Reshaping a minibinder against a helix-turn-helix regulator

The target was a helix-turn-helix transcriptional regulator from Novosphingobium, possibly a single domain of it: MSLIEWRRQSMESKLIRATPALSPREHDVLMLCAKGNTDDGIAEALHISHSTVRFHMRNACTKLDAVNRRHAIYRACSLGCLGPEKH

The starting design was a 91-residue helical minibinder: SLRPAIEFGRIVVRAMEAQRRRLAERLANASSPGERRKIFRDIRDAIEDDRSAIRIIESRSRANGGNAELDRKIAALKDVVRRLERLLAQQ

The site comprised the target's A34 to T38, D40, and a stretch from N68 to S78. The binder's first helix laid F8 against the target's R70, I73 and Y74, while its second set I56 against H71 and Y74. Nothing was measured here: all structures and outcomes came from prediction. Each step made substitutions in the binder's parent sequence, meaning the best design so far.

The first step, Q19R/R60E, came out ahead in the prediction and became the parent sequence. Binder E60 kept the old arginine's packing on the target's Y74 and added a hydrogen bond to it, a natural pairing of carboxylate and hydroxyl. Where Q19 had only grazed the target, R19 rested on G36, though near the like charge of R70. Binder D49 also gained a salt bridge to R70. Either substitution could have supplied the benefit.

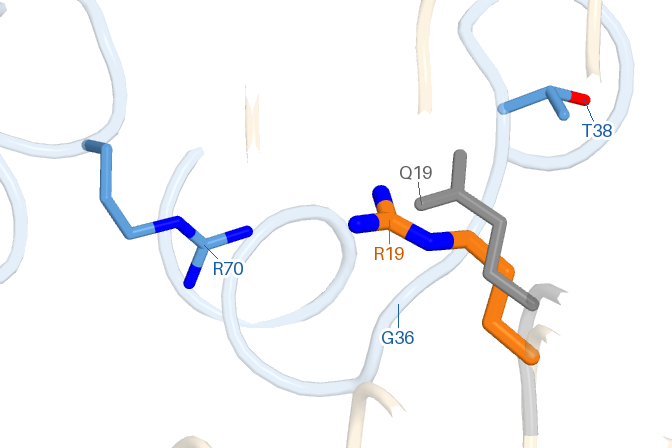
Q19R beside the target's G36, T38 and R70, with the old side chain gray, the new one orange and target residues blue. Throughout, dashed lines are the polar contacts of just the one model drawn; the text counts only contacts that most of the models share.

V12Q/N67Q/K78R was predicted to be advantageous and was carried forward. Valine at binder position 12 had simply leaned on the target's R70, whereas glutamine also hydrogen-bonded to it. That bond was the likeliest source of the gain, since binder positions 67 and 78 made no lasting target contact before or after.

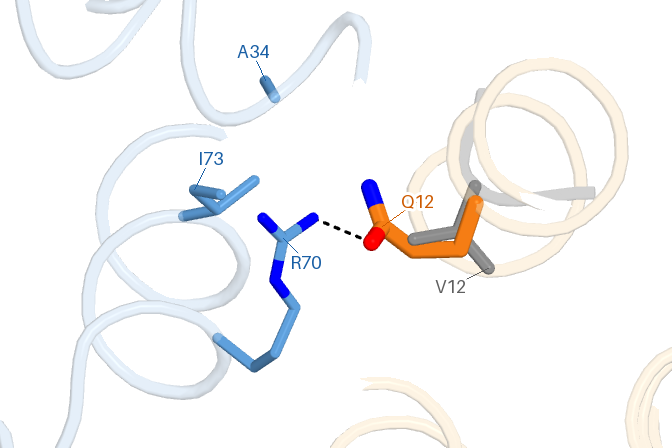
V12Q with the target's A34, R70 and I73.

F8E/A15S was predicted to be severely damaging. Binder F8 had covered the target's I73 and Y74, and A15 had sat against K35, but the variant could not be placed reliably. Putting a charge on that largely nonpolar patch was plausibly costly, though the serine may have contributed.

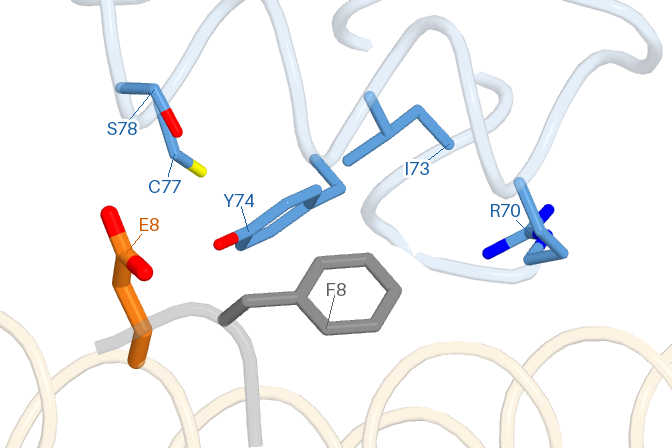
F8E overlaid on the parent's pose, with the target's R70, I73, Y74 and C77.

M16K/R22D fell far behind in the prediction, again without a dependable binding mode. Binder M16 had lain against the target's R70, where lysine would bring a like charge. R22 had hydrogen-bonded to the backbone of the target's G36, a role that a short aspartate is poorly equipped to fill.

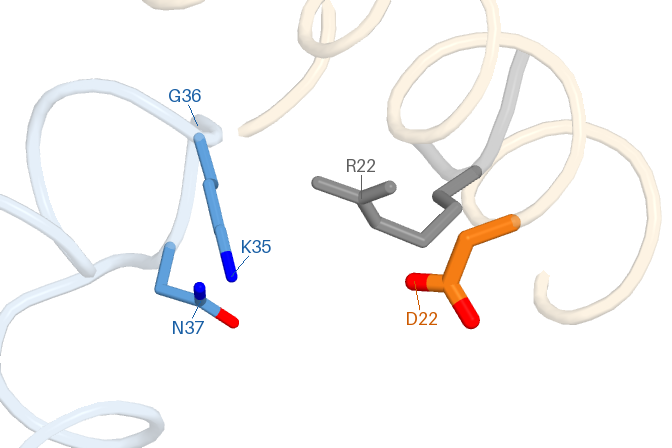
R22D near the target's K35, G36 and N37.

I11S/E60F was predicted to be tolerated, with no clear gain, so the parent sequence stayed. Binder I11 had only brushed the target's A34 and C77, leaving little for serine to lose. F60 still packed on the target's Y74, and ring contact may have made up for the missing hydrogen bond.

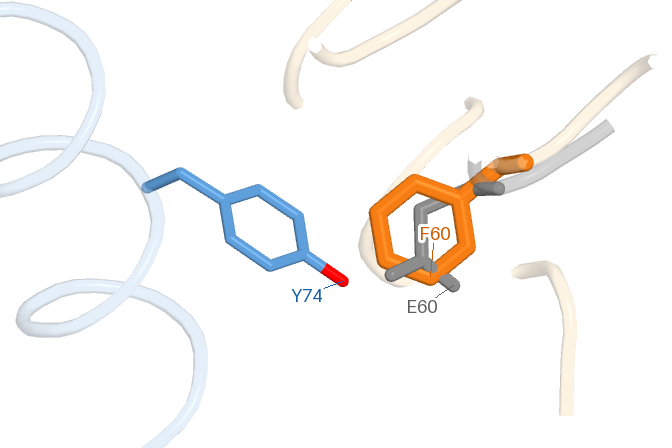
E60F beside the target's Y74.

With F8M/A15G, the design came out far behind in the prediction. The binder shifted, and M8 left the target's I73 and Y74 for M31, C77 and L82 to P84. G15 hardly reached the target's K35, and binder Q12 lost its hold on R70. A flexible methionine and a helix-weakening glycine could both have loosened the original fit.

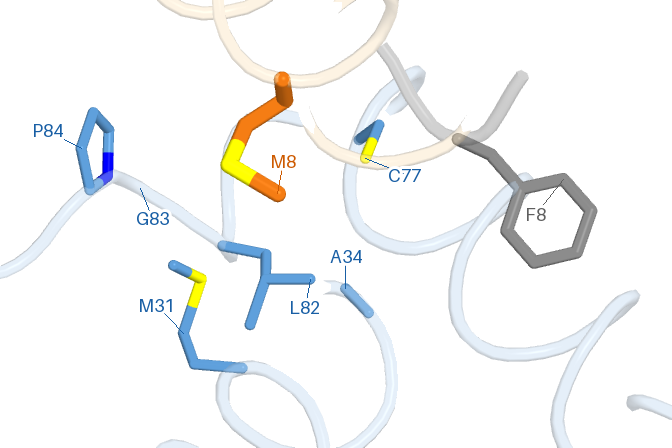
F8M with the old binder overlaid on the new pose, near the target's M31, C77, L82 and P84.

F8Y/R19H/K38Q was predicted to be very damaging. Binder Y8 kept its contacts with the target's I73 and Y74 and added a hydrogen bond to the R70 backbone, while H19 lay on G36 and T38. However, Q38 gave up the lysine's salt bridge to the target's D40, and binder Q12 stopped packing on R70. These losses may have outweighed the new bond.

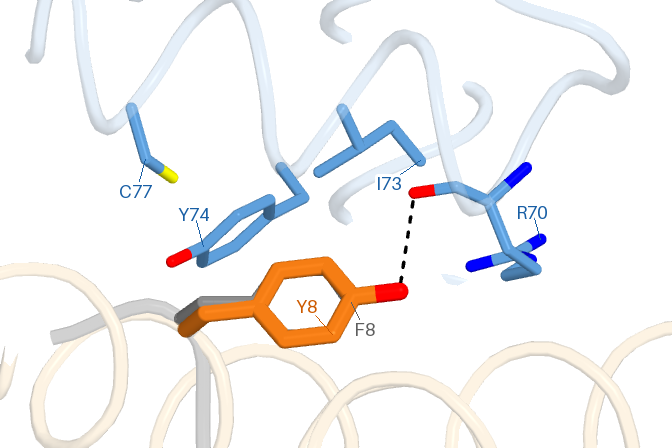
F8Y among the target's R70, I73, Y74 and C77.

The prediction put K38Y/I56M well behind the parent sequence. Binder M56 touched the same target residues as isoleucine had, R70, H71 and Y74, but binder Q12 and D49 no longer packed on R70. Y38 found no stable partner in place of the target's D40. The salt bridge was again a suspect, as was the fit of methionine.

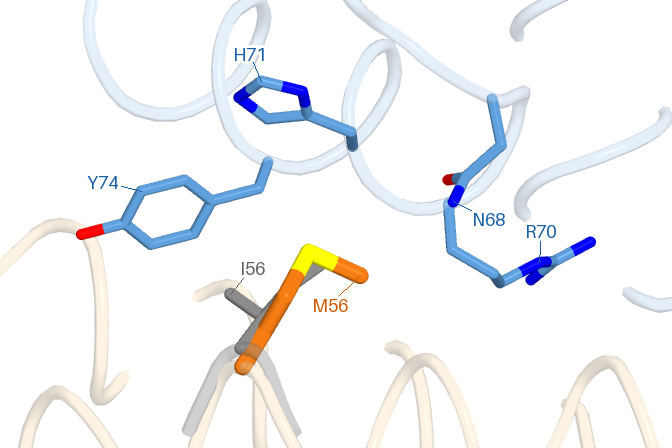
I56M against the target's N68, R70, H71 and Y74.

F8Y/E60L came out behind in the prediction, though less dramatically. Binder Y8 again bonded to the target's R70 backbone, and binder Q12 again lost its packing on R70. L60 touched the target's Y74 without a hydrogen bond. Because F60 had been tolerated without that bond, suspicion fell more on the tyrosine, although it was never tested alone.

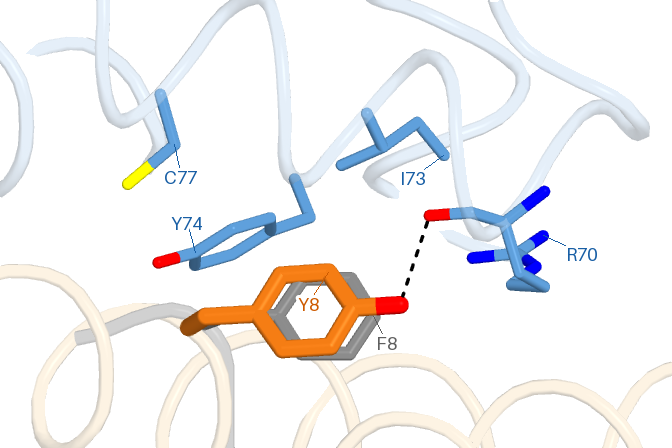
F8Y with the old binder overlaid on the new pose, beside the target's R70, I73 and Y74.

R22Q/D49P was predicted to be heavily damaging. Binder Q22 lost the bond to the target's G36 backbone. P49 still touched the target's R70 but could not form the aspartate's salt bridge, and binder Q12, M16 and S52 all stopped packing on that arginine. Proline, which lacks a backbone NH, may also have distorted the second helix.

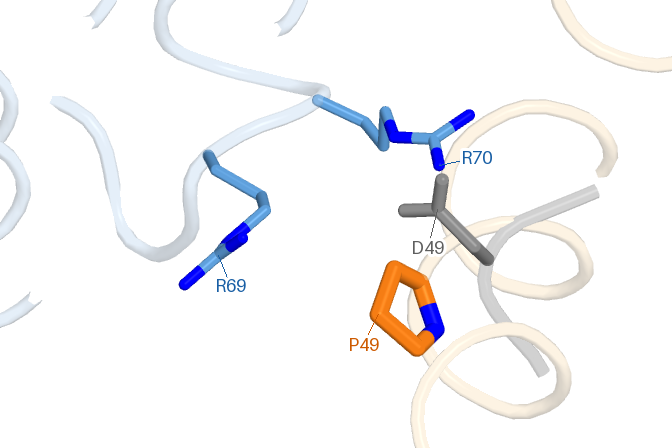
D49P next to the target's R69 and R70.

Q12E/D49Q was predicted to be advantageous and became the new parent sequence. In effect, the negative charge moved from the binder's second helix to its first. E12 formed a salt bridge with the target's R70, while Q49 traded its own salt bridge for a hydrogen bond to R70 and packed on R69 too. The arginine kept two polar partners, apparently better arranged, and binder F8 regained contact with it.

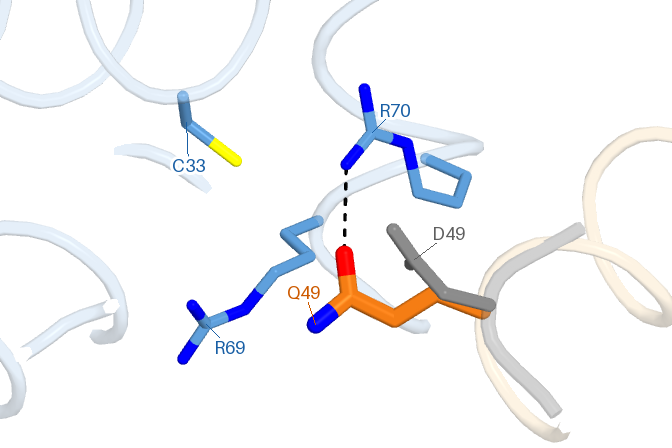
D49Q with the target's C33, R69 and R70.

E7N/F8L/I56L came out far behind in the prediction. Binder E7 had touched the target's C77, F8 had spanned R70, I73, Y74 and C77, and I56 had met R70, H71 and Y74. The variant had no trustworthy pose. Both leucines were still hydrophobic, which suggested that shape mattered here as well.

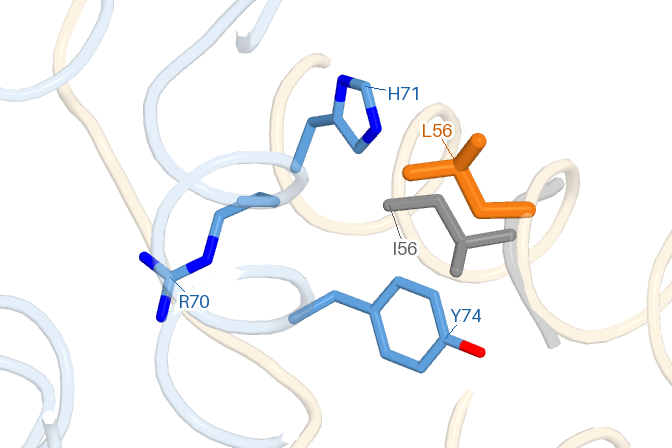
I56L overlaid on the parent's pose, with the target's R70, H71 and Y74.

For E12V/E60I, the predicted damage was large, and no convincing complex emerged. The pair removed both the salt bridge to the target's R70 and the hydrogen bond to its Y74. Valine had served at binder position 12 in the starting design, but with D49 present. This time neither position offered R70 a negative charge, which may explain the difference.

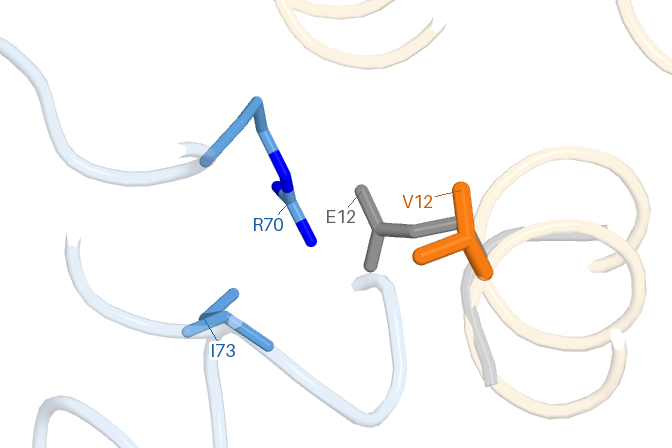
E12V overlaid on the parent's pose, near the target's R70 and I73.

I11R/A18D was predicted to be tolerated but no better, and was not kept. Binder R11 skimmed the target's M31, C77 and L82, and D18 lost the alanine's faint contact with K35. Both positions seemed peripheral enough to accept a charge.

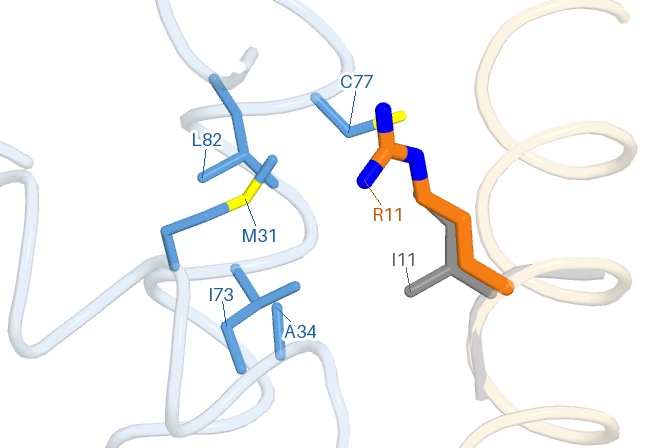
I11R near the target's M31, A34, I73, C77 and L82.

E7F/F8A/A15L landed far behind in the prediction, with its position on the target unresolved. Alanine stripped away the binder ring that had covered the target's I73 and Y74, and a phenylalanine one position earlier did not rescue the design. Leucine may also have been too bulky where binder A15 had met the target's K35.

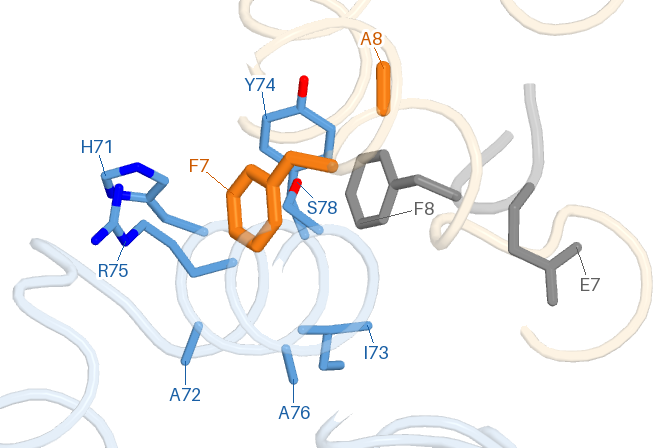
E7F and F8A overlaid on the parent's pose, with the target's I73, Y74 and S78.

F8V/I56R was predicted to be deeply damaging and likewise gave no reliable pose. Binder V8 was probably too short to cover the patch around the target's I73 and Y74, while R56 would have put a positive charge beside the target's R70.

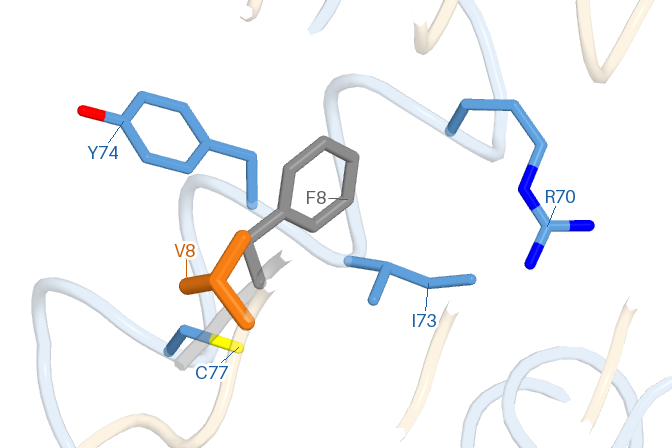
F8V overlaid on the parent's pose, with the target's R70, I73, Y74 and C77.

E12I/R22A also came out far behind in the prediction, leaving the binder's placement uncertain. Isoleucine could not maintain the salt bridge to the target's R70, nor alanine the hydrogen bond to its G36 backbone. Their separate costs were unknown.

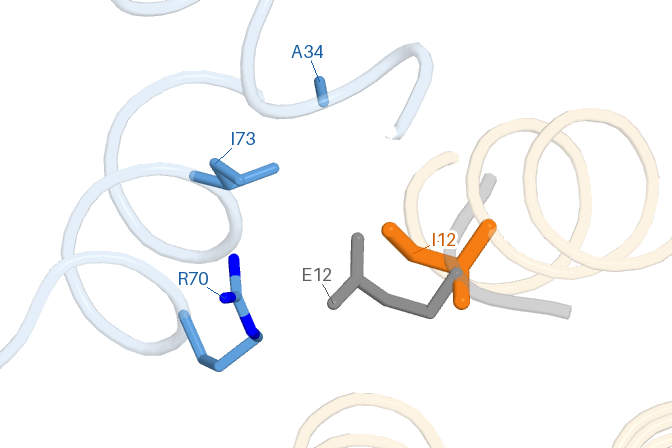
E12I beside the target's A34, R70 and I73.

The best design overall was therefore the one produced by Q12E/D49Q. It came out far ahead of the start in the prediction, with a confidently modelled interface, and carried V12E/Q19R/D49Q/R60E/N67Q/K78R: SLRPAIEFGRIEVRAMEARRRRLAERLANASSPGERRKIFRDIRDAIEQDRSAIRIIESESRANGGQAELDRKIAALRDVVRRLERLLAQQ

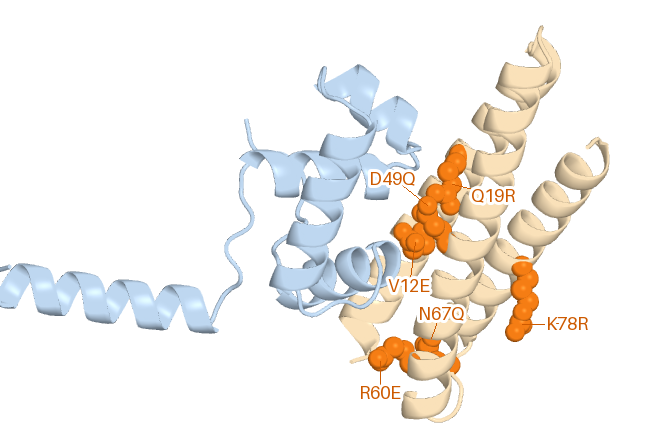
The whole final complex, with the target pale blue, the binder pale orange and side chains that differ from the start as orange spheres.

The predictions favored a binder that surrounded the target's R70 with polar partners, best of all glutamate at position 12 and glutamine at 49. Beside them, they favored phenylalanine at binder position 8 over the target's I73, Y74 and C77, and isoleucine at 56 against H71 and Y74. Binder position 60 could meet Y74 with glutamate or phenylalanine. Along the rest of the site, the preferred designs kept a small A15 against the target's K35, R19 on G36 and T38, R22 bonded to the G36 backbone, and K38 paired with the target's D40. Binder positions 11 and 18 appeared permissive.

Substitutions always came in groups, so individual roles remained inferences. Still, the predictions argued against replacing the binder's F8, even with tyrosine, against disturbing A15, R22, K38 or I56, against proline at 49, and against leaving the target's R70 without an acidic partner.